Shaping a nanobody against a bacterial DUF1579 protein

The target is a bacterial protein containing a DUF1579 domain. The site in question spans beta strands and neighboring loops, and is rich in methionine and aromatic side chains. The binder is a 123-residue nanobody. Every structure and binding effect described here is computed, and none has been measured.

Target sequence: MMKPRFFLSSIVILALAQLALAQEPGKMPKPGPEHKKLDYFVGKWTGSADMKGSPYGPAGTYSSTDDCQWFAGGFSVVCHSDGKGPMGPMKGLGIISYDPEEKTYSYYGIDNMGMAELAKGTVEGDTWSFTSESKMGGKEVKSRYSMKELSPTSYGFKWEVQGEDGSWSTLMEGKESKLGAKTGGKAEPGEAKTK

Starting nanobody: EVQLVESGGGLVQPGGSLRLSCAASGFSIRSSSLIGWVRRAPGKGEELVAYINNGEGKTWYADSVKGRFTISADISKNTAYLQMNSLRVEDTAVYYCARRARGLFGGPILEYWGQGTLVTVSS

Predicted structure:
């Protein structure tokens, strides 16, 4: 007598169809919703912050300008930064991306001092959080950069380091504001600007 | 590869002097660069001791060392120095050379590497 049960199910067929679609040649990938969230950062920004005195630097005010633009294809945002504070000027290039397989954001930054840093991040609601490890005093130390969207044109941020007890200490706290947010941003046809 | 190598530590009596060196490689300590010193005393946390920004002609010292320590740089040797005079028992620590680095999202920090150089001040 034949066996009474069937082996195939709709779930198996759907899984095979999904694999076939993912393998189709010539289909150009498109940015997803998580990539599009990076649009928040696009534009020209000015920042200011207070840095606490610590082994990582003296207390003082930090300021920056940041010019962030989409990279071709719409998957990543590239930022050029000029920073200035109690320890002098610094220039940077940062890339913010999203990996849909890992379901994480990433930050890669380089500077005019030959340093590079990689961080992994998430966003929940209006709050972004990036973490990395760096060597400080001969040991690995976790750091965290948090950003809270305050409006379409401003966000607050903190830079924190993790102590040996797992607690976070804030070393720097500030705000970024988008340039040109209060103007209409375009001239009407026929408008003249004098001077 | 970026490296900072500290040297010049040792045993010295109170009131004595030492000169620490920090040889840099893989980057330039040109006048716009910032180099500093961080120390860690036995059983204590880290303390920023001094830094120099040659491009702005700016130096900074912790209150605990002001008037006794002098930071300098020799651009041609790519080396920074910490001259430590009138040493006290409280200056006993491992001293680390530090440079300005990039924190997350361009945050300005001092970063230090290596094993440091031990300074012991005792009778």
């Amino acid at each position: 007598m034949m066996k009474p049960r069937f082996f195939l199910s709709s779930i198996v067929i759907l899984a095979l169809a999904q694999l076939a679609l993912a393998q189709e040649p010539g289909k150009m990938p498109k940015p997803g919703p998580e990539h599009k969230k990076l649009d928040y950062f696009v534009g020209k920004w000015t920042g200011s912050a207070d840095m606490k005195g610590s082994p990582y630097g003296p207390a003082g005010t930090y300021s920056s300008t940041d010019d962030c633009q989409w990279f071709a294809g719409g998957f990543s945002v590239v930022c050029h930064s000029d920073g200035k504070g109690p320890m002098g000027p610094m220039k940077g290039l940062g890339i913010i991306s999203y990996d849909p397989e890992e379901k994480t954001y990433s930050y890669y930054g380089i500077d005019n001092m030959g340093m590079a840093e990689l961080a992994k991040g998430t966003v929940e609601g209006d709050t972004w959080s990036f973490t990395s490890e760096s060597k400080m005093g001969g040991k690995e130390v976790k750091s965290r950069y948090s950003m809270k969207e305050l409006s379409p044109t401003s966000y607050g941020f903190k830079w924190e380091v993790q102590g040996e007890d797992g607690s976070w200490s804030t070393l720097m706290e500030g705000k970024e504001s988008k340039l040109g947010a209060k103007t209409g941003g375009k001239a009407e046809p026929g408008e003249a600007k004098t001077k | 590869e970026v490296q900072l190598v500290e040297s010049g530590g040792g045993l010295v009596q109170p009131g004595g002097s030492l000169r620490l060196s920090c040889a840099a490689s893989g980057f330039s300590i040109r006048s716009s660069s910032l180099i500093g010193w961080v120390r860690r005393a036995p059983g204590k946390g880290e303390e920023l001791v001094a830094y120099i920004n040659n491009g702005e002609g700016k130096t900074w010292y912790a209150d605990s060392v002001k008037g006794r320590f002098t930071i300098s740089a020799d651009i041609s040797k790519n080396t920074a120095y910490l001259q430590m005079n009138s040493l006290r028992v409280e200056d006993t620590a491992v001293y680390y050379c530090a440079r300005r680095a990039r924190g997350l999202f361009g945050g300005p920090i001092l970063e230090y590497w290596g094993q440091g150089t031990l300074v012991t001040v005792s009778s």

Residues are numbered sequentially along each chain, not by an antibody scheme. Each trial mutates the best design so far, the incumbent, and is judged against it.

Trial 1 is S33E+F105T. In the binder, Ser33 of CDR1 grazes target Met113, while Phe105 of CDR3 rests against target Ile96, Tyr107, Phe130, Tyr145 and Met147. The pair likely makes a looser binder than the starting design. The variant has no reliable modelled pose. Taking a large ring out of a hydrophobic patch is a plausible cost, but the two mutations cannot be separated.

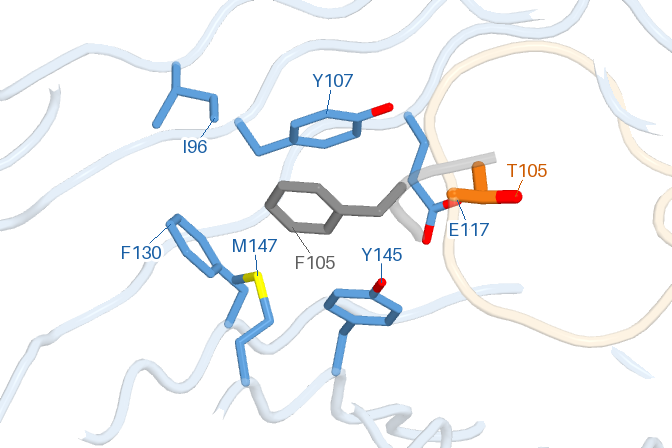
F105T, with the variant laid onto the earlier pose, shows the old side chain in gray, the new in orange, and target residues including Tyr107, Phe130 and Tyr145 in blue. Only one of the repeated predictions is pictured each time, with dashes for its possible hydrogen bonds; the text follows the consensus of the predictions, so the two can differ.

Trial 2, R99N, changes a CDR3 arginine that lies against target Met115. The predicted grip on the target loosens. No dependable placement emerges, though asparagine may be too short and polar to replace arginine's long carbon stem beside a methionine.

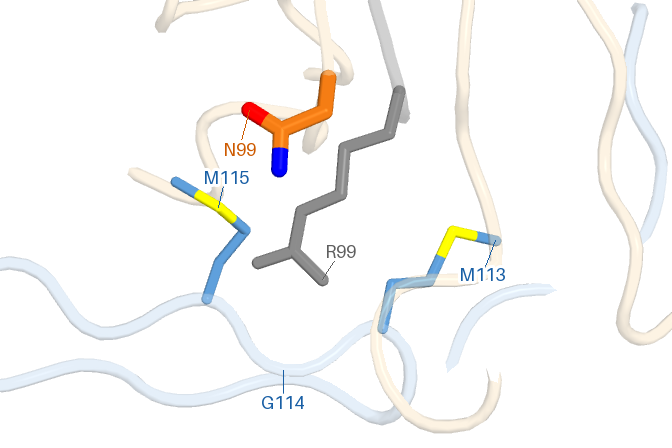
R99N is shown with target Met113, Gly114 and Met115.

Trial 3 is N53H+A101V+R102Q+G103D. Binder Arg102 hydrogen-bonds to target Tyr107 and leans on target Gly109, Ile110 and Asp111. The others only brush the target: Asn53 at Met87 and Gly88, Ala101 at Met115, and Gly103 at Glu117. In this variant, the computed hold is far weaker, and its position is uncertain. An aspartate near target Glu117 could be repelled, but any of the four mutations might be responsible.

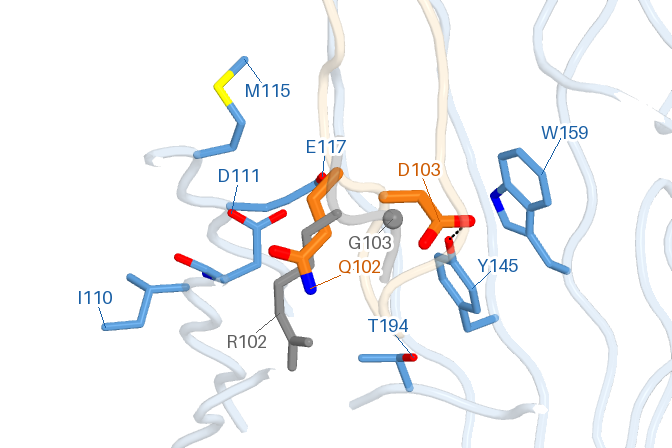
R102Q+G103D is shown with target residues including Asp111, Met115 and Glu117.

Trial 4, I109M+E111L, sits later in CDR3. Binder Ile109 touches target Trp159, and binder Glu111 skims target Met115 and Lys135. The pair is predicted to strengthen the interaction, and it becomes the incumbent. Met109 keeps target Trp159 and reaches target Met51, while Leu111 meets target Tyr56 and Trp159. Binder Arg100 also gains a salt bridge to target Asp111. Together, a flexible methionine and a leucine in place of a charge probably suit this aromatic surface better.

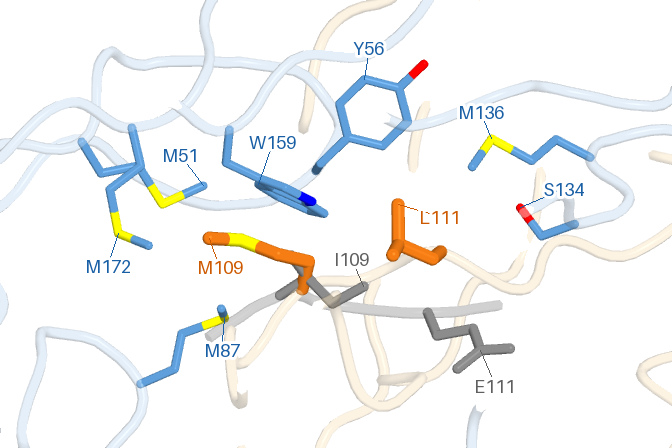
I109M+E111L is shown with target residues including Met51, Tyr56 and Trp159.

Trial 5, G107P, replaces a CDR3 glycine that has no lasting contact with the target. With proline in place, the modelled binder appears to outbind the incumbent, and the mutation is kept. The ring nestles among target Met51, Tyr62, Trp159 and Met172. It probably fills unused hydrophobic space, and its restricted backbone may also steady the loop.

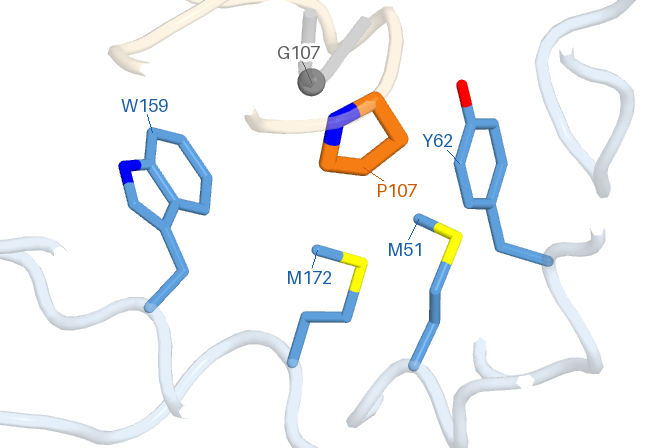
G107P is shown with target Met51, Tyr62, Trp159 and Met172.

Trial 6 is E56M+R99N+P107L+L110F. Binder Glu56, in CDR2, just reaches target Pro89, Arg99 lies on target Met115, and Pro107 occupies the patch just described. Binder Leu110 touches target Tyr56 and Met87 and shares a backbone hydrogen bond with that tyrosine. The set likely makes a much looser binder than the incumbent. Without a trustworthy pose, contacts cannot explain it. R99N was already unfavorable alone, so the effects of the others remain open.

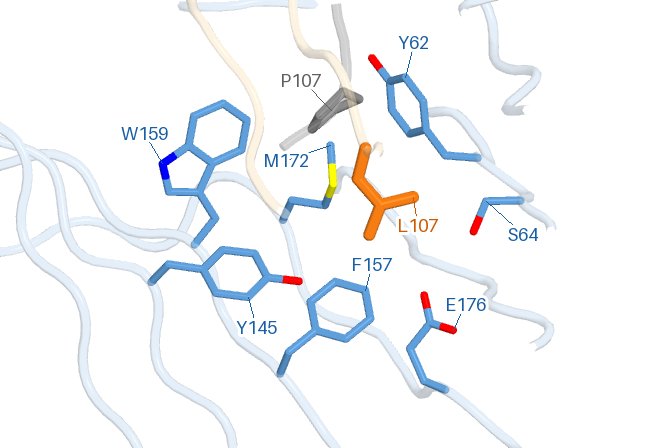
P107L is shown with target residues including Tyr62, Trp159 and Met172.

Trial 7, G103T, alters a CDR3 glycine in faint contact with target Glu117 and Trp159. The computed grip tightens, and the threonine is carried forward. It settles against target Ser134 and Met136, while binder Leu104 trades target Phe130 and Tyr145 for Met115 and Leu118. The gain may come from the added side chain, the neighboring adjustment, or both.

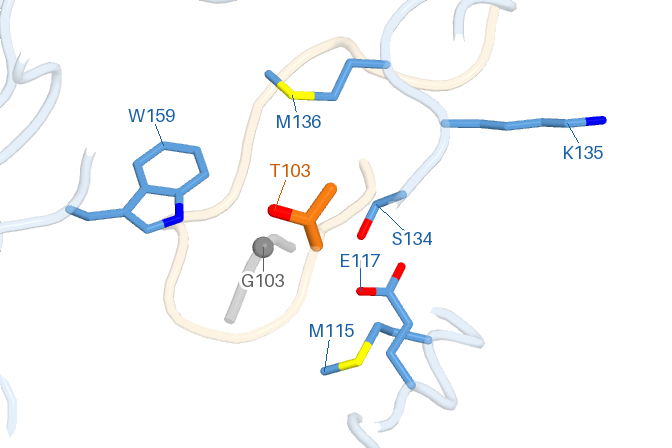
G103T is shown with target residues including Glu117, Ser134 and Met136.

Trial 8, L34I, changes a CDR1 leucine resting on target Met87. The binder's predicted hold is weaker. Isoleucine still touches that methionine, but the nanobody shifts, and binder Arg102 loses a salt bridge it now has with target Asp111. Branching closer to the backbone may disturb the seating, although the local contact does not explain the result.

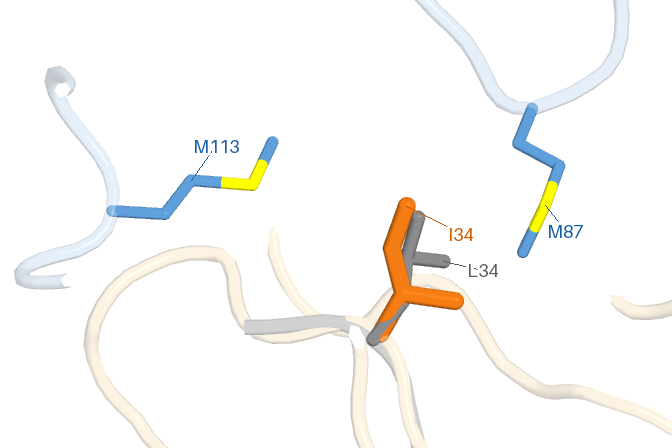
L34I is shown with target Met87 and Met113, with the old binder laid onto the new pose.

Trial 9, P108A, replaces a CDR3 proline surrounded by target Tyr62, Met87, Met90 and Met113. It is expected to weaken the interaction greatly. Alanine only grazes target Met87 and Met90, the pose moves, and salt bridges to target Lys139 and Asp111 disappear. In this version of the loop, the ring seems to supply both packing and shape.

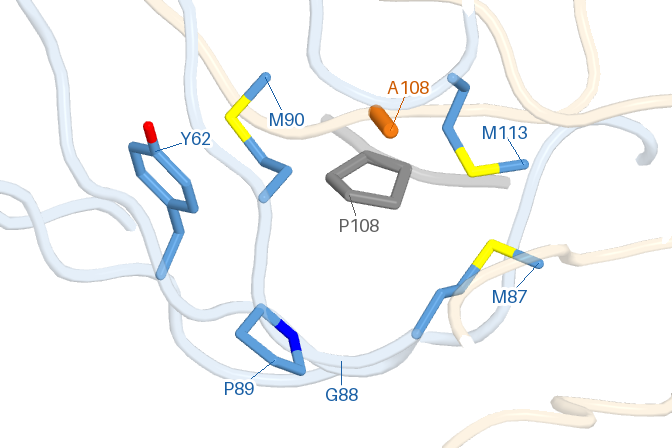
P108A is shown with target residues including Tyr62, Met87 and Met90.

Trial 10 is L104V. This CDR3 leucine contacts target Tyr107, Met115, Glu117, Leu118 and Ala119, and its backbone hydrogen-bonds to the glutamate. With valine in place, the binder is predicted to underperform the incumbent. The pose changes, and Val104 sits against target Tyr107, Phe130 and Tyr145 without that hydrogen bond. The shorter side chain may be unable to reach the hydrophobic surface while keeping the backbone in place.

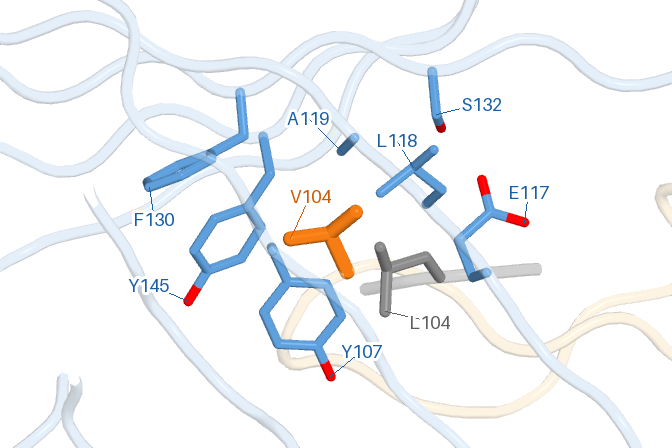
L104V is shown with target residues including Tyr107, Glu117 and Phe130.

Trial 11, F105A, changes the CDR3 phenylalanine, which now lies against target Tyr107, Phe130 and Tyr145. It likely makes a far looser binder than the incumbent. Of those partners alanine retains only Tyr145, and the nanobody moves, again giving up the salt bridges to target Lys139 and Asp111. Lost aromatic packing is a reasonable explanation in this setting.

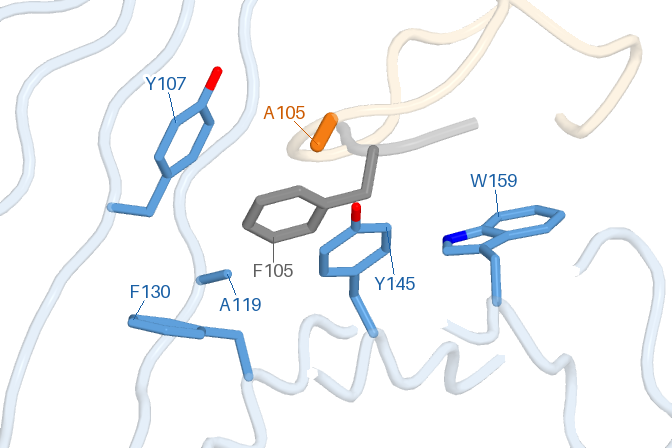
F105A is shown with target residues including Tyr107, Phe130 and Tyr145.

Trial 12 is A101I+R102Y+F105Y+M109L, all in CDR3. Ala101 skims target Met113, while Arg102 touches target Met90 and Met113 and pairs with target Asp111. Phe105 sits in its aromatic cluster, and Met109 meets target Met51, Tyr56 and Trp159. The modelled grip loosens sharply. In a shifted pose, Ile101 finds target Met115, and Tyr102 has a backbone hydrogen bond in place of the salt bridge. Tyr105 keeps only target Tyr145, and Leu109 loses target Met51. Lost charge pairing and thinner packing may both contribute.

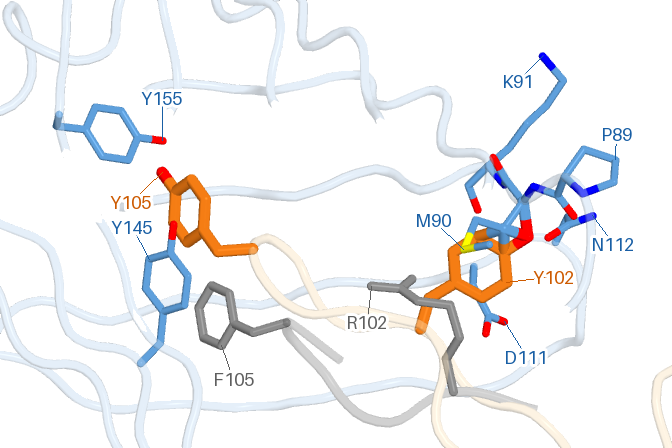
R102Y+F105Y is shown with target residues including Met90, Asp111 and Tyr145.

Trial 13 is R100A. This CDR3 arginine hydrogen-bonds to the backbone of target Met87 and Pro89 and lies along target Met87 and Met113. The computed hold is about unchanged, and the incumbent stays. Alanine makes only glancing contact with target Met113 and Met115. As the pose shifts, however, binder Tyr51 and Asn53 form hydrogen bonds to the backbone of target Pro86 and Met87, so CDR2 may make up the loss.

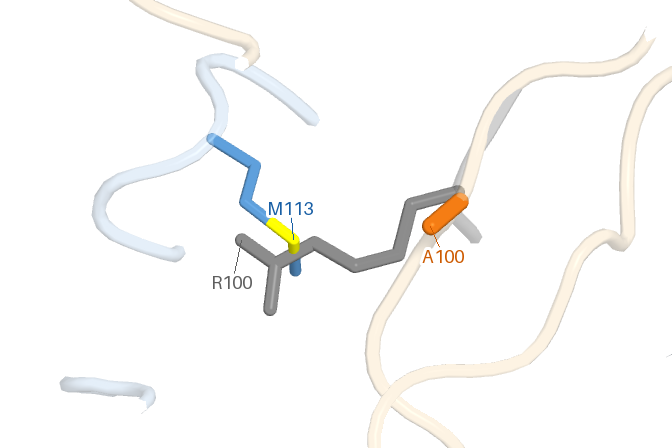
R100A is shown with target Met113, with the old binder laid onto the new pose.

Trial 14 is S32N+R100A+F105A+P108A. Binder Ser32, in CDR1, has no consistent partner. Arg100 holds the target loop around Met87, Phe105 lies in the aromatic cluster, and Pro108 touches target Tyr62 and nearby methionines. The combination is predicted to strengthen the interaction, and all four mutations enter the incumbent.

The nanobody reseats, with Asn32 hydrogen-bonding to the backbone of target Asn112. Ala100 remains in light contact, Ala105 meets target Tyr145, Trp159 and Met172, and Ala108 rests on target Met90. Alone, F105A and P108A were each strongly unfavorable and R100A was neutral. Perhaps shrinking them together permits a fit that no single change allows. S32N was never tried alone, so its share is unknown.

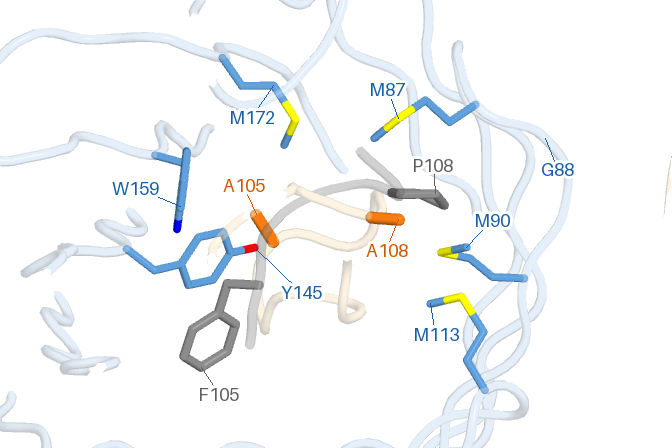
F105A+P108A is shown with target residues including Met90, Tyr145, Trp159 and Met172.

Trial 15, L110A, changes the CDR3 leucine that touches target Tyr56 and Met87 and bonds to the tyrosine's backbone. With alanine in place, the modelled binder appears to fall far short of the incumbent. Both interactions with the tyrosine survive, but the methionine contact goes, and binder Leu111 and Tyr112 lose touch with target Ser134. Leucine probably bridges two target loops and braces the end of CDR3.

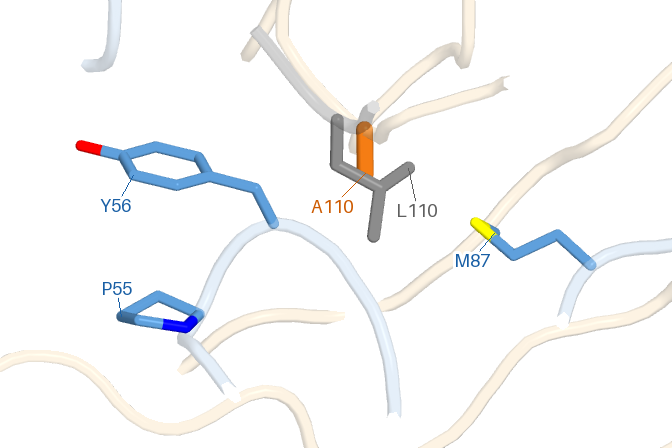
L110A is shown with target Pro55, Tyr56 and Met87.

The best design is the one from trial 14, predicted to bind far better than the start. It carries S32N+R100A+G103T+F105A+G107P+P108A+I109M+E111L.

Final sequence: EVQLVESGGGLVQPGGSLRLSCAASGFSIRSNSLIGWVRRAPGKGEELVAYINNGEGKTWYADSVKGRFTISADISKNTAYLQMNSLRVEDTAVYYCARAARTLAGPAMLLYWGQGTLVTVSS

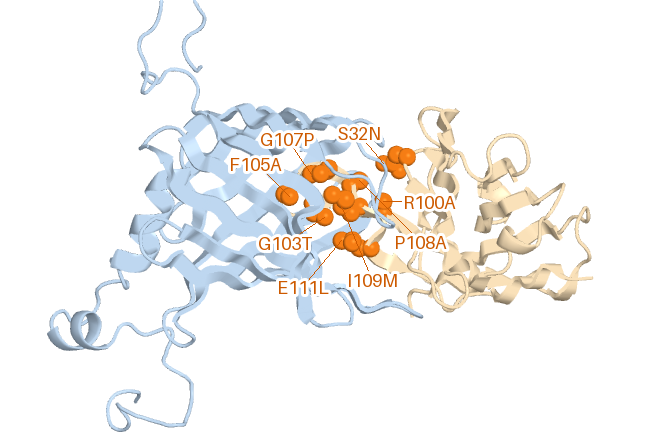
The whole final complex shows the target in pale blue and the binder in pale orange, with side chains that differ from the start as orange spheres.

The predictions favor a binder whose CDR3 lays hydrophobic side chains across the target's methionines and aromatics. Pro107, Met109 and Leu111 together cover target Met51, Tyr56, Tyr62, Trp159 and Met172. Binder position 110 favors leucine's reach toward target Met87, and position 103 favors threonine over glycine. Leu104 ends up against target Tyr107, Phe130 and Tyr145, the former partners of binder Phe105. Around this core, binder Asn32, Tyr51 and Asn53 hydrogen-bond to the target backbone, and binder Arg102 to target Ser81.

In the settings tried, the predictions argue against shortening binder Leu104 or Leu110, swapping Leu34 for isoleucine, or putting asparagine at position 99. They favor alanines at binder positions 100, 105 and 108 as a group alongside Asn32, and disfavor trimming 105 or 108 alone.